Substitutions in a minibinder against a DUF4332 protein

The target was a DUF4332 domain-containing protein from Cyanophyceae.

Target sequence: MYSKAKIPRNTTQPCNWSIDQLPGLSPQDRTKLKGVGIKTTGQLLQTASTPQLRQALANQLQIKTQYVNKWVALADLARLPGIGSQYCGLVLHAGVCSVNQLAQTPIHRLHQQILRLQVTMMQRKDLCPQVDQVASWIKQARDLAEKHEL

Starting binder sequence: MLSLEERRRRLKEAFPEEADLIDELFDVVERRVAAGEGEPDEVIEDVVERGPERLNEGALFYVQDVVEEYLEEAKRAQ

Predicted complex (target, then binder):
Amino acid sequence: MYSKAKIPRNTTQPCNWSIDQLPGLSPQDRTKLKGVGIKTTGQLLQTASTPQLRQALANQLQIKTQYVNKWVALADLARLPGIGSQYCGLVLHAGVCSVNQLAQTPIHRLHQQILRLQVTMMQRKDLCPQVDQVASWIKQARDLAEKHEL
Amino acid sequence: MLSLEERRRRLKEAFPEEADLIDELFDVVERRVAAGEGEPDEVIEDVVERGPERLNEGALFYVQDVVEEYLEEAKRAQ
């Protein structure tokens, strides 16, 4: 007898990272976050899940809200296994700041933007992720976003 | 150390559809630096305030990082 439970709808499991692994944080920033009980990207996302909560956290840490906004964007992107802490900065710099936005992004447009960045800003075309790697990121984003909408 | 003009030029090549906005943001940076008001947090705040309605938010974060890096390097060179 075939069971409906044998057809999983969601194959993407969100990753949770130590904030020490997240790029774009100074040592002082890490210390401030740990001081308020935020040690992982999951805790950061939970604590700063809305614009109002991001502003409150920034006030508590005595920093500008735009820094918290950046950290939340990086933490959100890093939830995807194919992106993680390794590629969240690159994806952010390519103009994508959330899993939801990534799910709506055409594969070739994102790949071309990353290639452009590698050439113009980093001058390391050889380090550009391949198109099928970018495609897997977007598929993971769609899977995670679909789970939340269902 | 890359000049502010070279950083502007590279960002406009990286984001050609936002080139005019990038010029506006770098003009703000240049005015504040020329006025002796080049503290990074204050300059970044002005950049962010002008950016959100007209620039993809992720691209704004990259402009912010580039400007911040330049201002910190300029302080160390004093």

All structures and effects of sequence changes were predicted by computation, not measured.

1. The first round tried A59->V in binder helix 4, where alanine grazed target L92 and G95. The variant behaved in prediction as a much improved binder and became the running best. Valine only brushed target G95, so the contacts did not explain the gain.

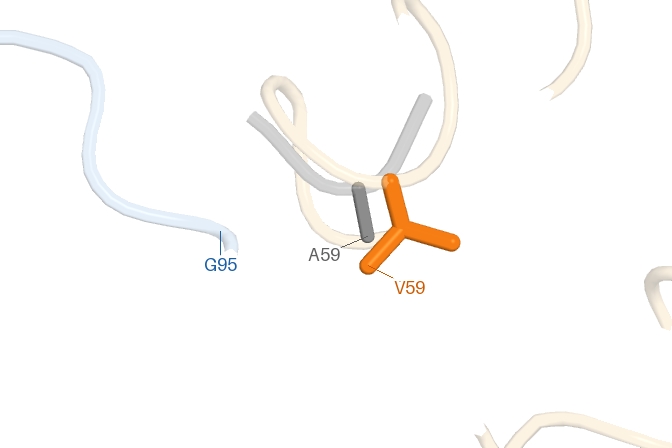
A59->V beside target G95, with the old side chain gray, the new one orange and target residues blue. Here and below, any dashes link polar atoms that lie close in one sampled model; only those that persist from model to model count as bonds in the text.

2. F61->Y changed a helix 4 phenylalanine that lay against target N69, K70, L92 and C97. On its own, it appeared neutral for predicted binding and was not kept. Tyrosine held those contacts and added target Q66, suggesting that the shared aromatic ring did the work.

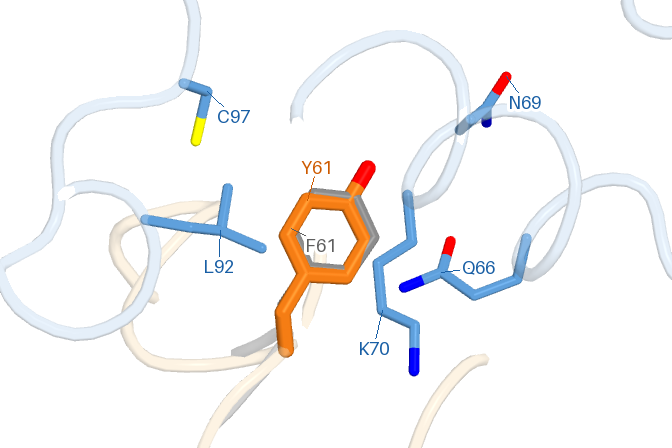
F61->Y among target Q66, N69, K70, L92 and C97.

3. A14->V/F61->Y paired that substitution with one in helix 1, where alanine touched target M121 and made a backbone hydrogen bond to target Q113. The pair seemed to diminish predicted affinity and was dropped. Valine added target L117 and T120, but binder F15 left target L117 and binder N56 lost its hold on target G95. Since F61->Y alone was neutral, the bulkier valine probably unsettled the fit.

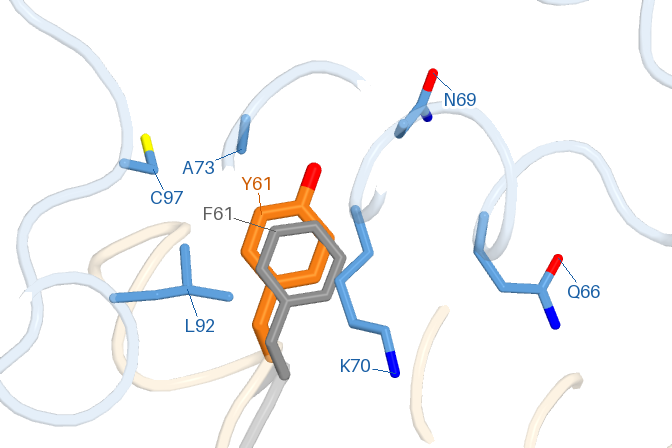
F61->Y with target Q66, N69, K70, A73, L92 and C97.

4. Y62->L replaced a helix 4 tyrosine spanning target H93, L117 and M121. It was predicted to preserve affinity, and the running best stood. Leucine retained only target H93, so the ring's longer reach looked dispensable.

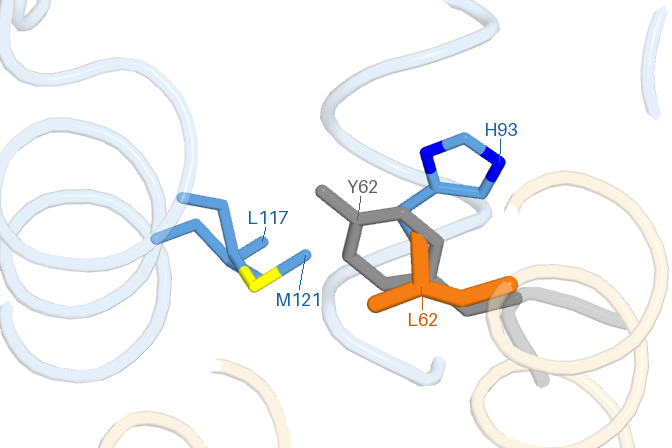
Y62->L near target H93, L117 and M121.

5. F15->H altered the loop after helix 1, where phenylalanine rested on target Q113 and L117. With it, the modelled complex was tighter, and this became the running best. Histidine traded target L117 for A94 and hydrogen-bonded to the backbone of target H93. A ring able to satisfy a polar backbone group plausibly suited this spot.

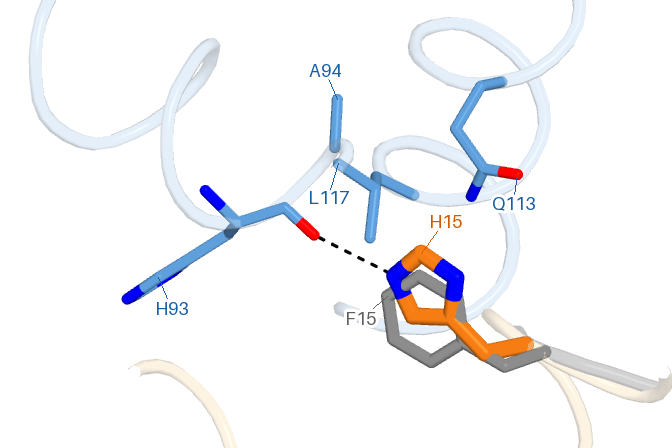
F15->H with target H93, A94, Q113 and L117.

6. E45->Q/D65->T neutralized two binder acids. E45 in helix 3 had formed a salt bridge with target K64, while D65 in helix 4 had formed one with target K70 and hydrogen-bonded to target H93. The variant was modelled as a severely compromised binder and was discarded. It could not be placed reliably on the target. Lost charge pairing was a likely cause, though neither substitution was tested alone.

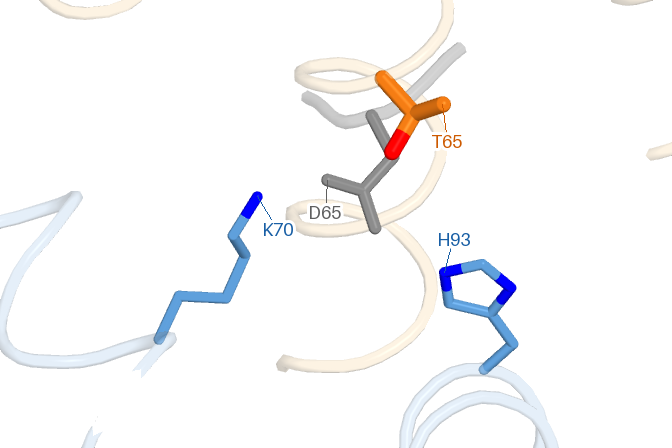
D65->T overlaid on the earlier design's pose, with target K70 and H93.

7. E13->K reversed a charge in helix 1, where glutamate skimmed target R116 and T120. By itself, it appeared to make no difference to predicted binding and was set aside. Lysine only grazed target R116, consistent with a peripheral position that accepted either charge.

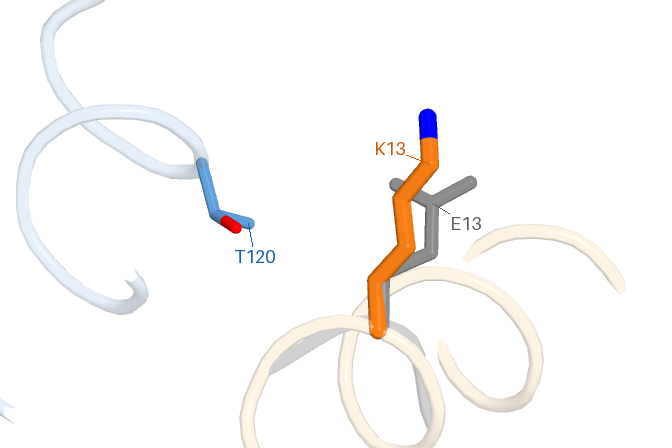
E13->K beside target T120.

8. R10->Y/Q64->M changed a helix 1 arginine lightly touching target T120 and a helix 4 glutamine hydrogen-bonded to target Q66. The pair seemed to leave computed affinity intact and was not adopted. Tyrosine settled against target T120 and M121, and methionine against target Q66 and Y67. The added packing may merely have offset the lost hydrogen bond.

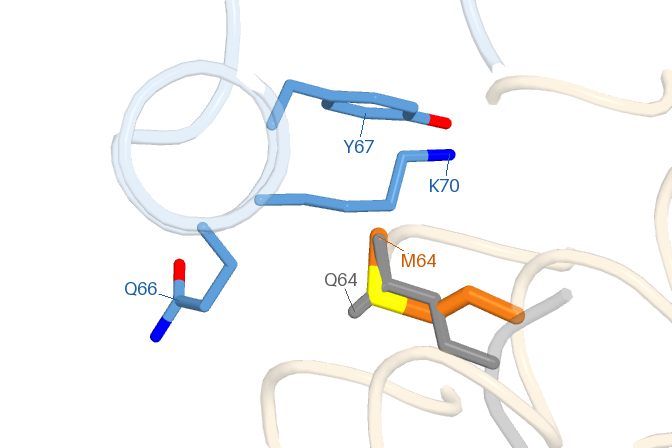
Q64->M with target Q66, Y67 and K70.

9. E13->K/P52->K combined the charge reversal near target R116 and T120 with replacement of a binder loop proline that had no lasting target contact. The variant was predicted to enhance affinity and became the running best. Binder K13 touched the target only faintly, and K52 found no stable partner. Because E13->K alone was neutral, the gain probably came from P52->K or the combination, for reasons the contacts did not reveal.

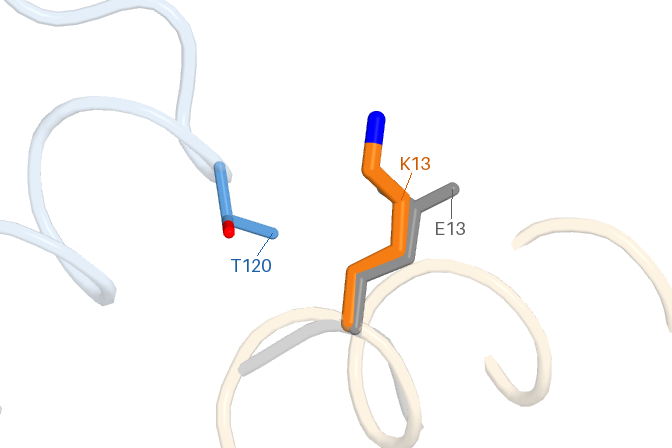
E13->K shown with target T120.

10. R10->L/H15->F/F61->Y changed the arginine near target T120, the histidine bonded to target H93, and the ring against target N69, K70, L92 and C97. The modelled complex was about as tight as before, so the running best stayed. Binder F15 lost the hydrogen bond but regained target L117, while binder L10, L11 and A14 picked up target M121 and binder Y61 kept the ring's contacts. Extra nonpolar packing may have compensated for the missing bond.

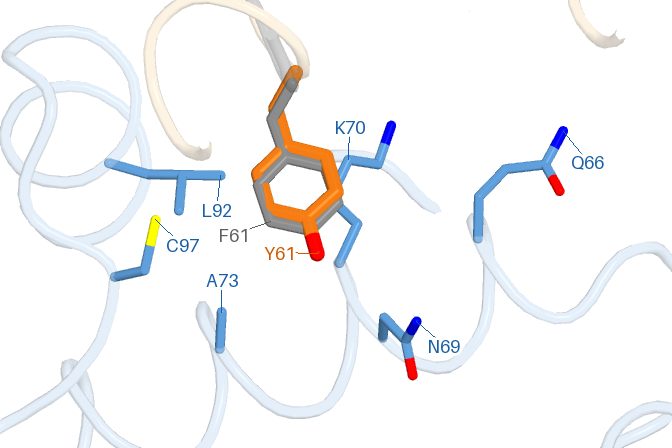
F61->Y surrounded by target Q66, N69, K70, A73, L92 and C97.

11. R10->K/Y62->E/D65->E altered the same arginine, the tyrosine lying on target H93 and L117, and the aspartate linking target K70 and H93. In prediction it behaved as a far poorer binder and was rejected. No dependable binding geometry emerged. A charge at binder position 62 or a longer acid at 65 could have been responsible, but the effects were not separable.

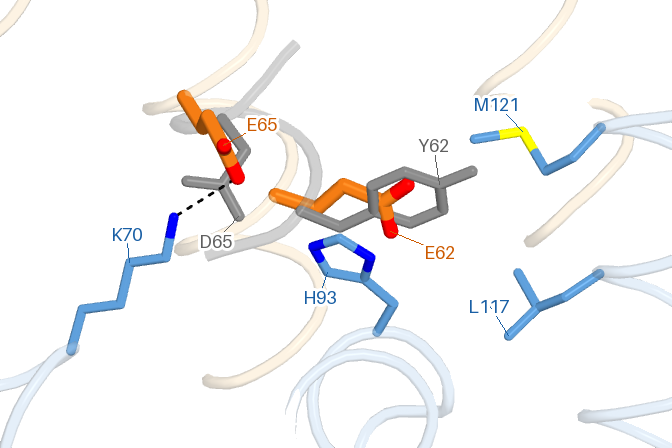
Y62->E/D65->E with target K70, H93, L117 and M121.

12. Y62->D changed only the tyrosine contacting target H93 and L117. Taken alone, it appeared to disfavor predicted binding strongly and was dropped. Aspartate still touched target H93, but binder H15 swapped its hydrogen bond from that residue's backbone to target Q113. Since leucine had been tolerated, the likely problem was the cost of burying a carboxylate beside a nonpolar patch, more than loss of the ring.

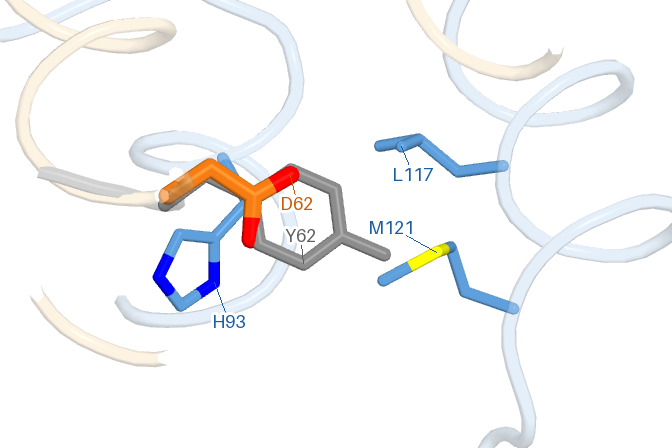
Y62->D near target H93, L117 and M121.

13. E57->I/Q64->S/D65->S fell entirely in helix 4. The glutamate had leaned on target C97, the glutamine had brushed target Q66, Y67 and K70, and the aspartate had engaged target K70 and H93. The set seemed to diminish predicted affinity sharply and was discarded. Its placement on the target was uncertain. Serine could not replace the salt bridge at binder position 65, though the other substitutions may also have contributed.

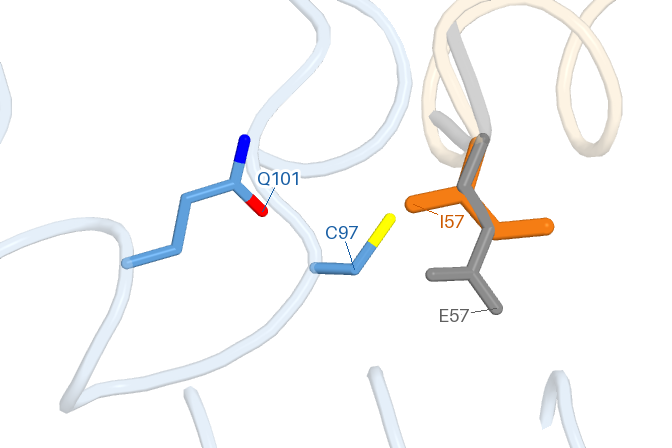
E57->I overlaid on the earlier design's pose, with target C97 and Q101.

14. G58->H added a side chain where a helix 4 glycine lightly touched target L92, H93, G95 and C97. It was computed to lower affinity greatly and was not kept. No convincing complex was obtained. The helix probably passed too close to the target here to leave room for a ring.

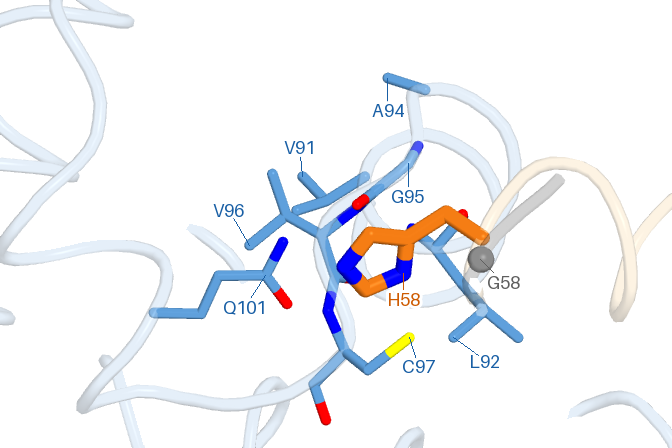
G58->H overlaid on the earlier design's pose, with target residues including L92, A94, G95 and C97.

15. E45->F/V48->S/D65->G replaced the acids paired with target K64 and K70, plus a helix 3 valine resting on target Q66. With these introduced, the predicted complex was far weaker, and the running best stood. The binder had no well-defined position on the target. Lost salt bridges, reduced packing and glycine's tendency to loosen a helix were all possible causes.

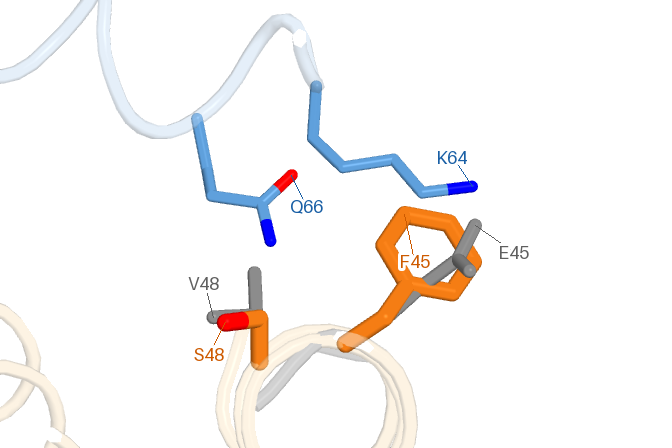
E45->F/V48->S overlaid on the earlier design's pose, with target K64 and Q66.

16. P40->V/V47->L/Y62->L changed two helix 3 residues lacking persistent target contacts, along with the tyrosine on target H93 and L117. The variant was modelled as an improved binder and became the running best. Binder V40 and L47 stayed off the interface, and L62 kept only target H93. Elsewhere, binder L11 met target M121, binder K13 met target T120, and binder A14 gained a backbone hydrogen bond to target R116. Altered internal packing might have repositioned helix 1, but no single substitution could be credited.

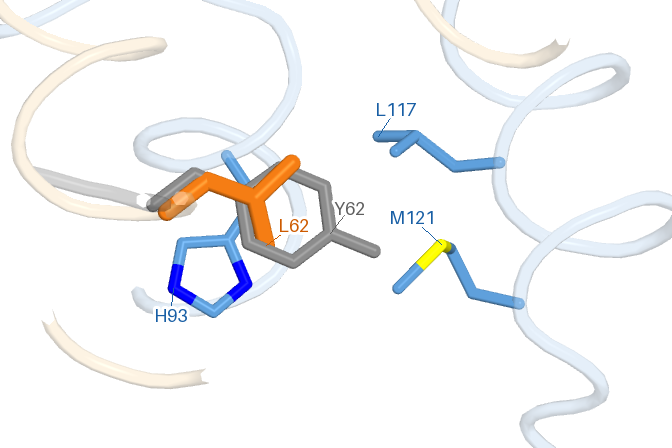
Y62->L alongside target H93, L117 and M121.

The overall best came from round 16. It carried E13->K/F15->H/P40->V/V47->L/P52->K/A59->V/Y62->L and was predicted to bind far better than the starting design, with a confidently modelled interface.

Final binder sequence: MLSLEERRRRLKKAHPEEADLIDELFDVVERRVAAGEGEVDEVIEDLVERGKERLNEGVLFLVQDVVEEYLEEAKRAQ

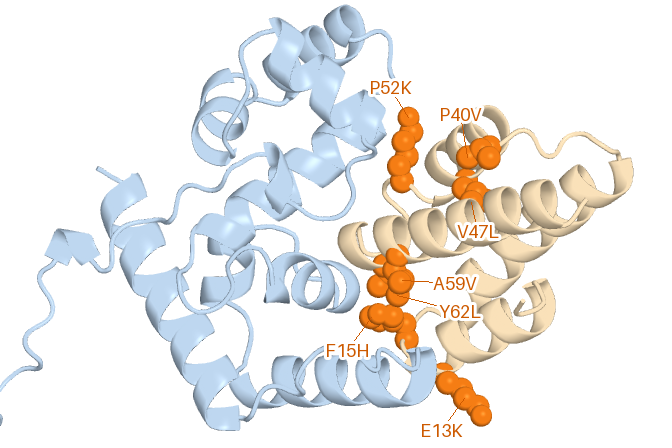
The whole final complex, with the target pale blue, the binder pale orange and side chains differing from the start as orange spheres.

The predictions favored an interface built around binder helix 4. That meant an aromatic ring at 61 against target N69, K70, L92 and C97, leucine or tyrosine at 62 against target H93, and valine over alanine at 59. They also appeared to favor aspartate at binder position 65 for target K70 and H93, and glutamate at 45 for target K64, although those acids were only ever changed alongside other residues.

Near the end of helix 1, the predictions preferred a small alanine at binder position 14 and a hydrogen-bonding histidine at 15, with phenylalanine matching it in one combination. Binder positions 10, 13 and 64 looked more permissive, and some gains involved residues outside the interface. The changes to avoid, by these predictions, were a bulky side chain at 58, an acid at 62, probably valine at 14, and combinations that gave up binder D65.